# Fitting an antibody to a bacteriophage HNH endonuclease

A surface that mixes charged and nonpolar groups poses a problem of exchange. Covering its nonpolar atoms is usually favorable, but each polar group covered along with them loses water and needs a new partner. The site considered here, on a bacteriophage HNH endonuclease, places a helix bearing arginine and lysine beside loops with nonpolar side chains and exposed backbone.

The target sequence is: MPRKGTPKKTGPSQETRELVYERDGCRCARCGRHAGNGPMSIQHRRARGMGGTRQPNTNSPSNLILLCGDGVRGCHGHIEQNRAEARKAGYNIPQFVANPETIPVQYWDGRTYLLKDNGGKECLS

The starting binder is an antibody Fv: VH: QVQLVESGGGVVQPGRSLRLSCAASGFTLRPLIMHWVRQAPGKGLEWVAVIFLDGEQKYSVDSVKGRFTISRDNSKNTLFLQMNSLRAEDTAVYYCAKNVPLSFTFLIMDVWGQGTTVTVSS VL: QSVLTQPPSVSAAPGQKVTISCSGSSSIFEDDAVSWYQQLPGTAPKLLIYDDNKRPSGIPDRFSGSKSGTSTTLGITGLQTGDEADYYCGTLDDSLRQGVFGGGTKLTVL

Co-folded model of the target and the binder:
Amino acid sequence: MPRKGTPKKTGPSQETRELVYERDGCRCARCGRHAGNGPMSIQHRRARGMGGTRQPNTNSPSNLILLCGDGVRGCHGHIEQNRAEARKAGYNIPQFVANPETIPVQYWDGRTYLLKDNGGKECLS
Amino acid sequence: QVQLVESGGGVVQPGRSLRLSCAASGFTLRPLIMHWVRQAPGKGLEWVAVIFLDGEQKYSVDSVKGRFTISRDNSKNTLFLQMNSLRAEDTAVYYCAKNVPLSFTFLIMDVWGQGTTVTVSS
Amino acid sequence: QSVLTQPPSVSAAPGQKVTISCSGSSSIFEDDAVSWYQQLPGTAPKLLIYDDNKRPSGIPDRFSGSKSGTSTTLGITGLQTGDEADYYCGTLDDSLRQGVFGGGTKLTVL
């Protein structure tokens, strides 16, 4: 049997990544582009601190969104380069926010949601 | 009509307590971040406290930490400020304010109450 | 006292333009937008500008905002006597986990 022994990661588990994809319908939260149409990546809304993960909920589904591209390309790259815009739409949240479940995020469908730690989302609009 | 109305102010001696209330109408408090802001006579605005949707995340200005507690009762659509161990420097008009949804990270207070006056004097 | 610095007063005649500055550290202004509030005498504050340069519904376009580096500016054109008020900038200071306001600027319309 193949040995399961990957190096420890500071990112979300495979189970958490799958929850995020399912929650977001395999679409970019910002533009709605489907994962079948290009590369996708998961962004942390509240950025990781120095030395990797500092807070217990950094990798919770409520702190994660699915975006097209990567840290330099697509919607993911765009909001990394435009932090004020990201903050206004809930893709970036300040470090003083202890619980990302309390911060709304605007999705491609024009609606606003609270993202849940269990992998769900609640529509506010 | 969207409205916030503060109450519970008054004249008290130093060391006493007051509880301020802020009743919301025309909108639901539950999905919103709420603030208290005060203004001493002849002075500028001072941010006092914030409470998040979960009722658990709370922050306050250092001068009131340990003495003031912000809270909310979403079933009554009401925000509170419990003020203990009052001091003369707490004398001010106290405003409650709602944050815009989604843009709370910039502390954007789009609806304000008319304020309630707290006077702390011996 | 305030981490955001505003001039204590400005004045101009009706019909003129004024600007009111609000200065802070780069750490405050890099990620966090500034809002502006108008306080007419004897009244509660009212949101005037948010997200650095956006107006809420009902605010005329003669009120404008801008941000550059460590400074943000409220501009008011076509001054009216009814604009006589105190003006405050406000933002988040994430390092202190607190909201902050500038000290306020009294606008006199002569």

All structures and binding outcomes below are computational estimates, and none has been measured. The prefixes H: and L: mark the antibody's heavy and light chains, and residues without a prefix belong to the target. Numbering runs sequentially along each chain and follows no antibody scheme. Each variant makes one edit to the current lead, the best design so far, and is compared with it.

## The Phe96 loop and the nearby strand

The edit L:R97K leaves predicted affinity about the same, so the starting design remains the current lead. L:Arg97, in CDR-L3, rests against Phe96, and lysine does likewise. Both offer a long aliphatic stem, which may be all this contact requires. A new hydrogen bond from H:Tyr59 to the Ala98 backbone brings no clear advantage.

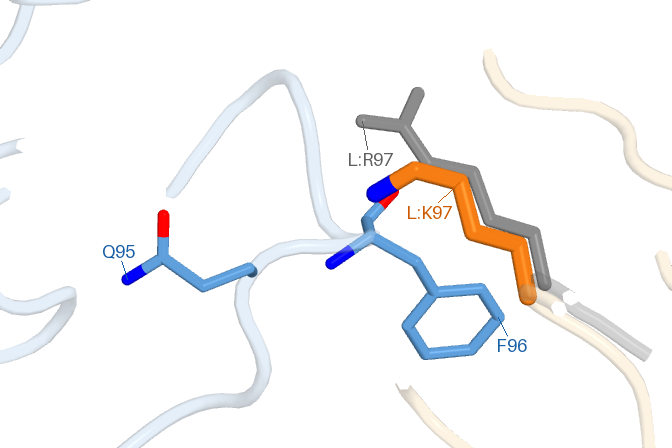
The edit L:R97K beside Gln95 and Phe96, with the old side chain in gray, the new one in orange and target residues in blue. Each close-up shows one of several predicted models, with close polar atoms joined by dashes; a bond that most other predictions lack is treated as absent in the text.

H:L102R, in CDR-H3, ranks level with the current lead and is not kept. The leucine only grazes Pro104, and the arginine makes equally slight contact with Thr112, Leu124 and Ser125. Neither is closely engaged, which probably explains why the added charge matters so little.

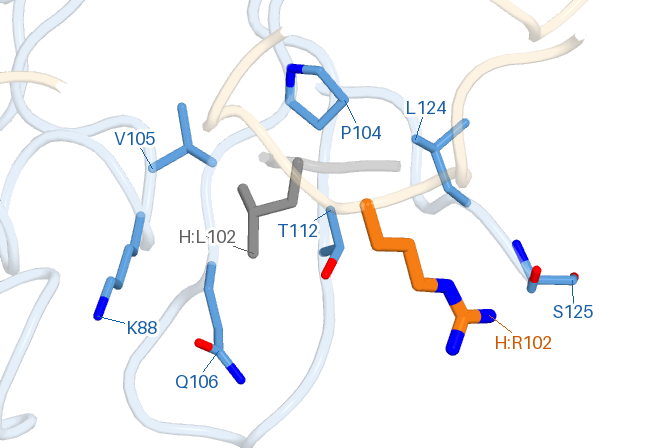
H:L102R with Lys88, Pro104, Thr112, Leu124 and Ser125 among the surrounding target residues.

With H:F52N, the design comes out behind in the prediction. H:Phe52, in CDR-H2, lies against Phe96, Val97, Thr102 and Ile103, a largely nonpolar patch that a small polar amide would presumably cover poorly. The variant yields no reliable model of the complex, so its contacts cannot be examined. Phenylalanine stays.

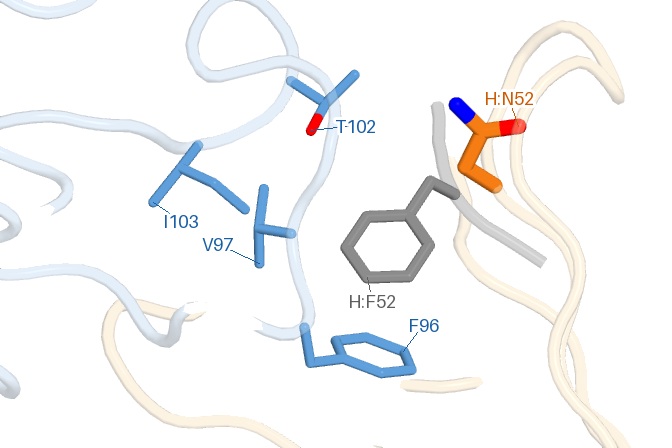
H:F52N shown with Phe96, Val97, Thr102 and Ile103.

## The helix and the patch around Ile103 and Pro104

L:D31Y is predicted to boost binding, and this variant becomes the current lead. L:Asp31, in CDR-L1, forms a salt bridge with Arg83 of the helix. Tyrosine gives up that charge pair but lies against Arg83, Arg87 and Asn92. Aromatic rings pair well with arginine side chains, and the broader contact may outweigh one salt bridge. Elsewhere, L:Glu30 gains contact with Arg83, while H:Phe52 loses touch with Phe96.

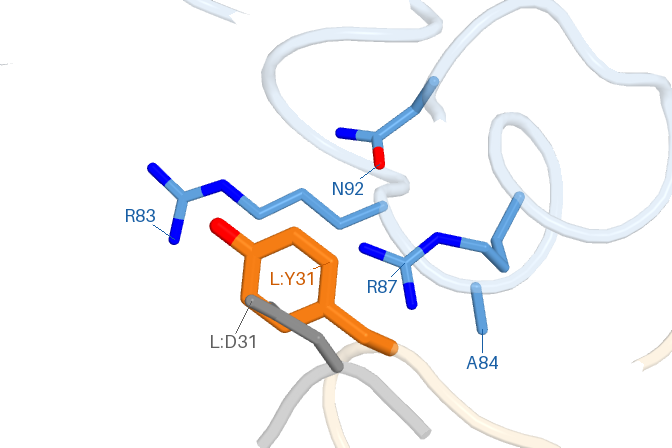
L:D31Y alongside Arg83, Ala84, Arg87 and Asn92.

The CDR-H3 edit H:F104P ranks far better and joins L:D31Y in the current lead. Phenylalanine contacts only the target's Pro104. Proline keeps that contact and also settles against Lys88, Ala89 and Gly90, where the helix ends. Its compact ring probably allows a closer approach, and its restricted backbone may hold the antibody loop in a suitable shape.

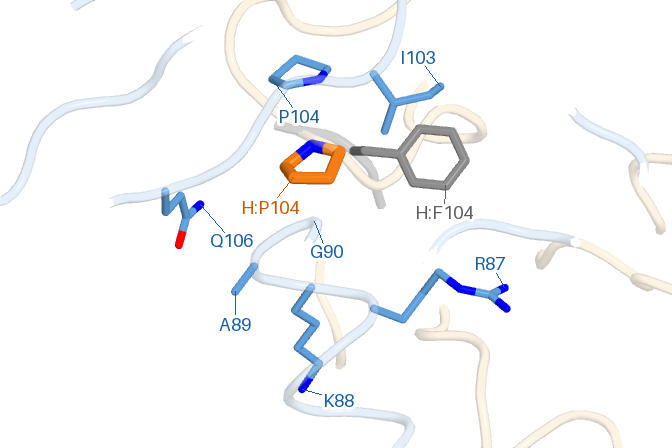
H:F104P with nearby target residues, including Lys88, Ala89, Gly90 and Pro104.

H:F52W is strongly disfavored by the calculation and is set aside. In the current lead, H:Phe52 sits against Ile103, whereas tryptophan meets Phe96 and Val97 instead. The larger ring may be unable to occupy the same space. Taken with the asparagine variant, this suggests that the position needs both nonpolar character and a particular size.

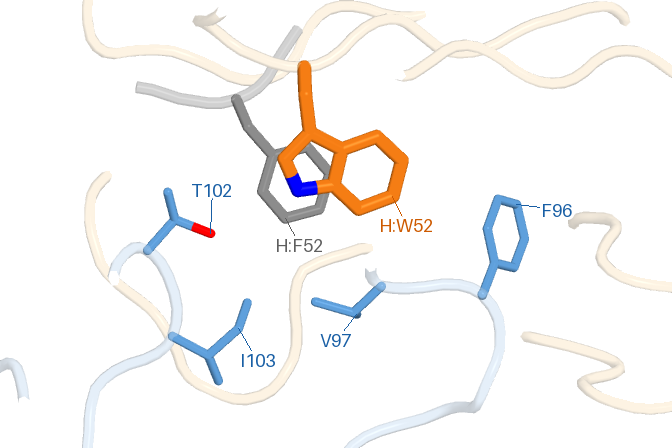
H:F52W among Phe96, Val97, Thr102 and Ile103.

Predicted affinity is far lower with H:P104D, so proline is retained. No trustworthy bound structure emerges to show what becomes of its contacts with Lys88, Ala89, Gly90 and Pro104. Aspartate might seem a natural partner for the lysine, but it removes the backbone restraint and introduces a charge that is costly to bury. Either effect could contribute.

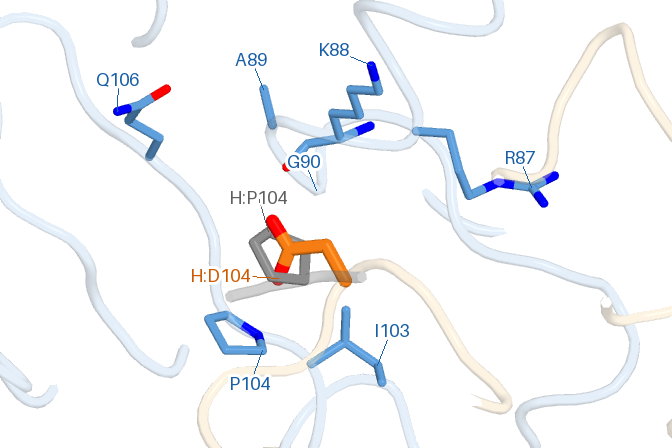
H:P104D shown with Arg87 through Gly90, Ile103, Pro104 and Gln106.

## The backbone at Ala98 and Asn99

H:Q57N, in CDR-H2, ranks worse and is dropped. H:Gln57 lies along Ala98 and Asn99, forming hydrogen bonds to the backbone of both as well as to Thr102. Asparagine keeps only the bond to Thr102. It carries the same amide on a chain one methylene shorter, so insufficient reach is the likely cause.

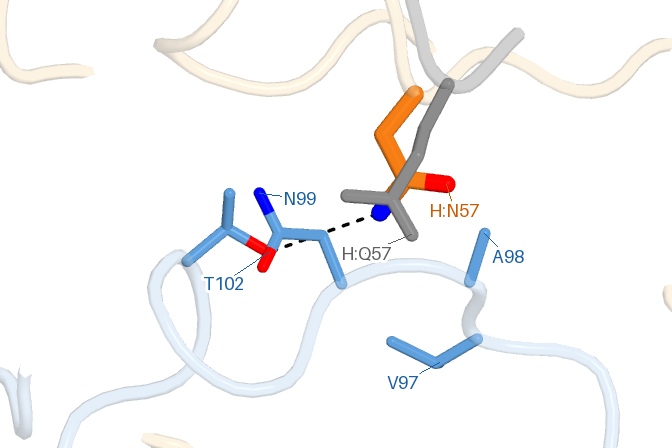
H:Q57N next to Val97, Ala98, Asn99 and Thr102.

At the same position, H:Q57D is predicted to diminish binding sharply. Of the glutamine's contacts, aspartate retains only a hydrogen bond to the Asn99 backbone. It is short, and its carboxylate cannot donate hydrogen bonds, which may explain the larger penalty. L:Asp94 gains contact with Pro94 and a bond to the Gln95 backbone, evidently without compensating. The current lead keeps glutamine.

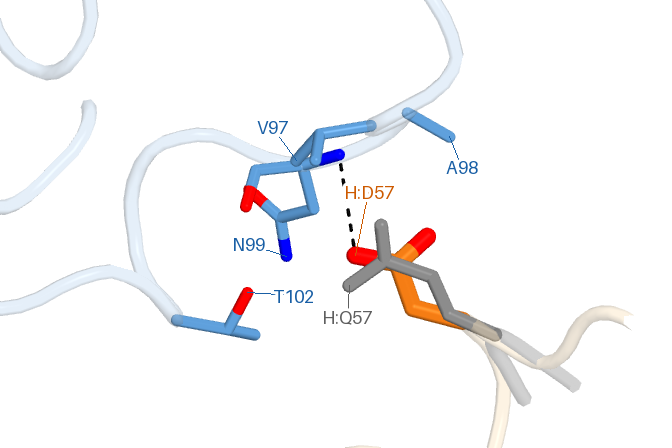
H:Q57D with Val97, Ala98, Asn99 and Thr102.

## CDR-L1 along the helix

L:E30D makes no appreciable difference to the prediction and is not carried forward. L:Glu30 lies against Arg83 and forms a salt bridge with it. The shorter aspartate loses both interactions but preserves the hydrogen bond between its own backbone and that of Ala84. This salt bridge therefore seems to contribute little on balance.

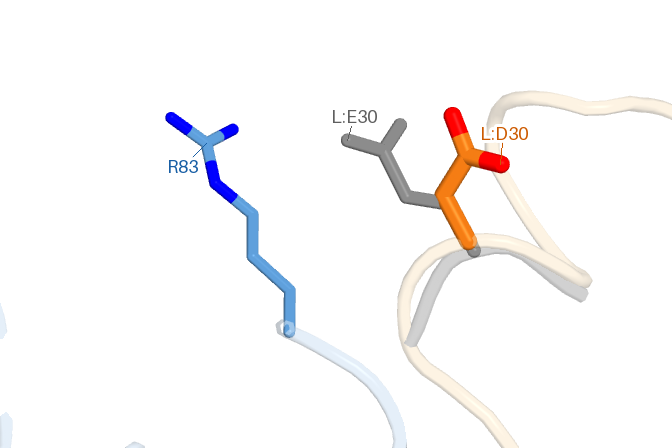
L:E30D beside Arg83.

The neighboring edit L:F29Y also ranks about the same, leaving the current lead unchanged. Either ring merely brushes Ala84, so the added hydroxyl apparently has little to act on. H:Leu102 picks up a contact with Thr112, to no evident effect.

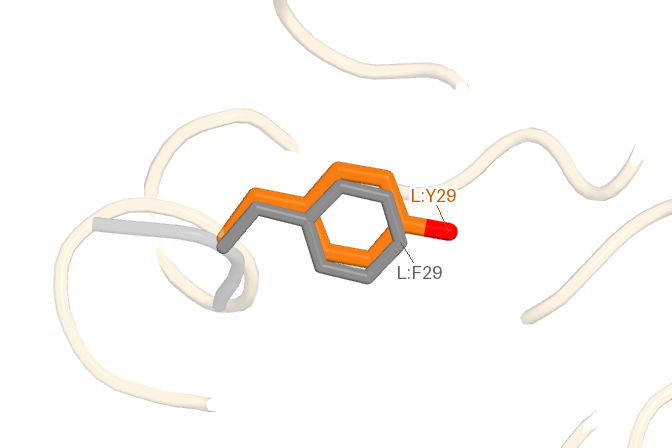
L:F29Y, with no target residue near enough to be drawn.

The variant carrying L:D32W comes out behind. L:Asp32 forms a salt bridge with Arg87, while tryptophan only skims Ala84 and Lys88, and a new contact between H:Phe52 and Thr102 does not offset the change. Compare L:D31Y, which also trades an acid for an aromatic ring. The trade appears to pay only when the ring finds a surface to lie on. Aspartate stays.

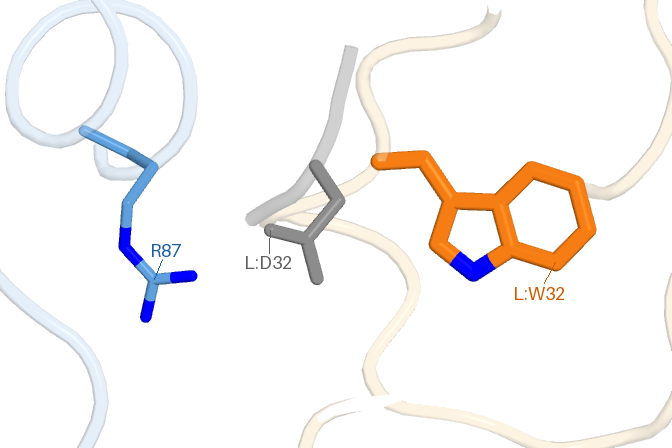
L:D32W beside Arg87.

## The surface between Pro94 and Lys88

H:F106H, in CDR-H3, ranks far worse and is discarded. In the current lead, H:Phe106 contacts the nonpolar cluster of Pro94, Phe96, Val97 and Ile103. Histidine lies against Lys88 instead, perhaps because its polar ring suits the cluster poorly. Two salt bridges disappear, those of L:Asp52 with Lys88 and L:Asp94 with Arg87, although H:Phe52 gains contact with Phe96 and Val97, and L:Asp94 with Pro94.

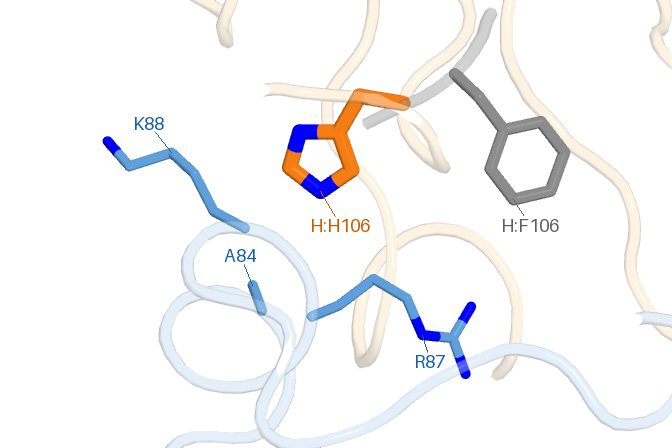
H:F106H near Ala84, Arg87 and Lys88, with the previous binder superimposed on the new pose.

The calculation favors H:F106L, which enters the current lead. Of the phenylalanine's partners, leucine keeps only Pro94. However, H:Phe52 now reaches Phe96 and Val97, and L:Tyr31 gains a hydrogen bond to Arg83, while L:Asp94 loses its salt bridge with Arg87. A smaller nonpolar residue may let its neighbors fit more closely. The histidine variant gains the same H:Phe52 contacts, so these alone cannot explain the result. Remaining nonpolar and preserving the salt bridge to Lys88 plausibly matter too.

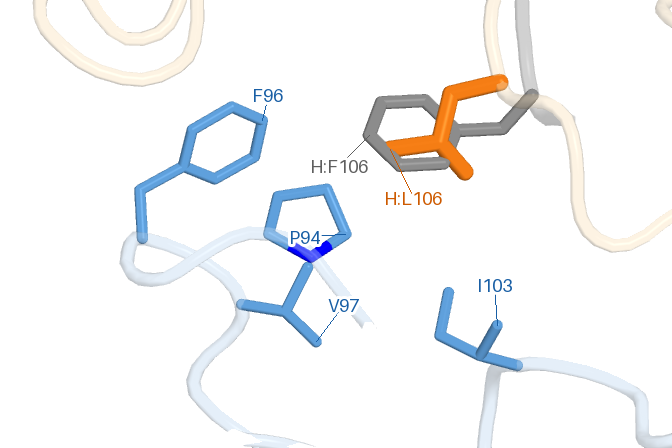
H:F106L with Pro94, Phe96, Val97 and Ile103.

With L:D52Y, in CDR-L2, predicted affinity is much lower, and the current lead stands. L:Asp52 pairs with Lys88, whereas tyrosine finds no stable contact with the target. The heavy chain changes too: H:Phe52 exchanges Phe96 and Val97 for Thr102, and H:Leu106 leaves Pro94. A salt bridge from H:Arg30 to Glu122 and a contact between H:Leu102 and Thr112 do not make up the difference. The charge pair at Lys88 may help position the whole antibody.

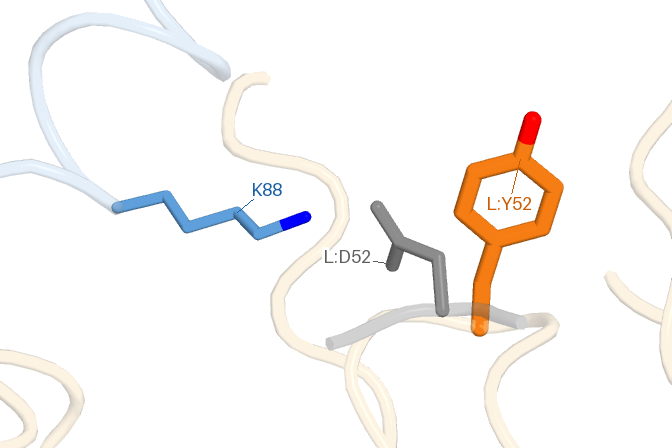
L:D52Y beside Lys88.

## The complete interface

The best design combines L:D31Y, H:F104P and H:F106L, and it comes out far ahead of the start in the prediction, with a confidently modelled interface.

Its sequence is: VH: QVQLVESGGGVVQPGRSLRLSCAASGFTLRPLIMHWVRQAPGKGLEWVAVIFLDGEQKYSVDSVKGRFTISRDNSKNTLFLQMNSLRAEDTAVYYCAKNVPLSPTLLIMDVWGQGTTVTVSS VL: QSVLTQPPSVSAAPGQKVTISCSGSSSIFEYDAVSWYQQLPGTAPKLLIYDDNKRPSGIPDRFSGSKSGTSTTLGITGLQTGDEADYYCGTLDDSLRQGVFGGGTKLTVL

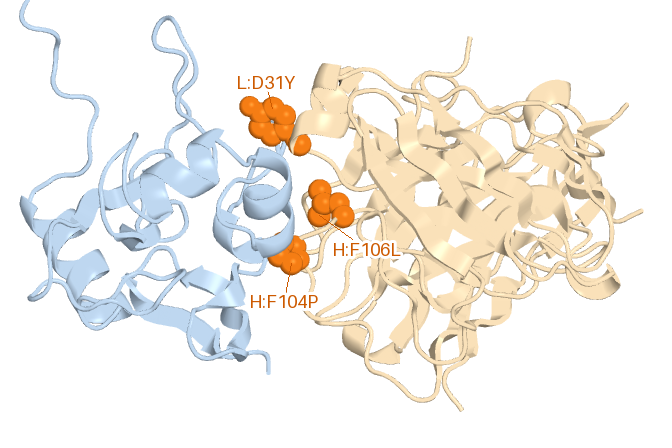
The whole final complex, with the target in pale blue, the binder in pale orange and the side chains from L:D31Y, H:F104P and H:F106L as orange spheres.

Along the basic helix, the predictions favor the acids L:Asp32 and L:Asp52 opposite Arg87 and Lys88, with the aromatic L:Tyr31 lying across Arg83 and Arg87. At the end of the helix they favor the compact, rigid H:Pro104. The nonpolar loop surface is best served by hydrophobic side chains of matched size, with H:Phe52 against Phe96, Val97 and Ile103, and H:Leu106 against Pro94. The backbone of Ala98 and Asn99 calls for an amide with the reach of H:Gln57. H:Tyr59, L:Leu92 and L:Asp94 also engage the stretch from Pro94 to Phe96 in the model, although no variant tests them.

The predictions disfavor polar or charged replacements at H:Phe52, H:Pro104 and H:Leu106, a larger ring at H:Phe52, a shorter side chain at H:Gln57, and aromatic rings in place of L:Asp32 or L:Asp52. They are largely indifferent to the edits tried at L:Phe29, L:Glu30, L:Arg97 and H:Leu102.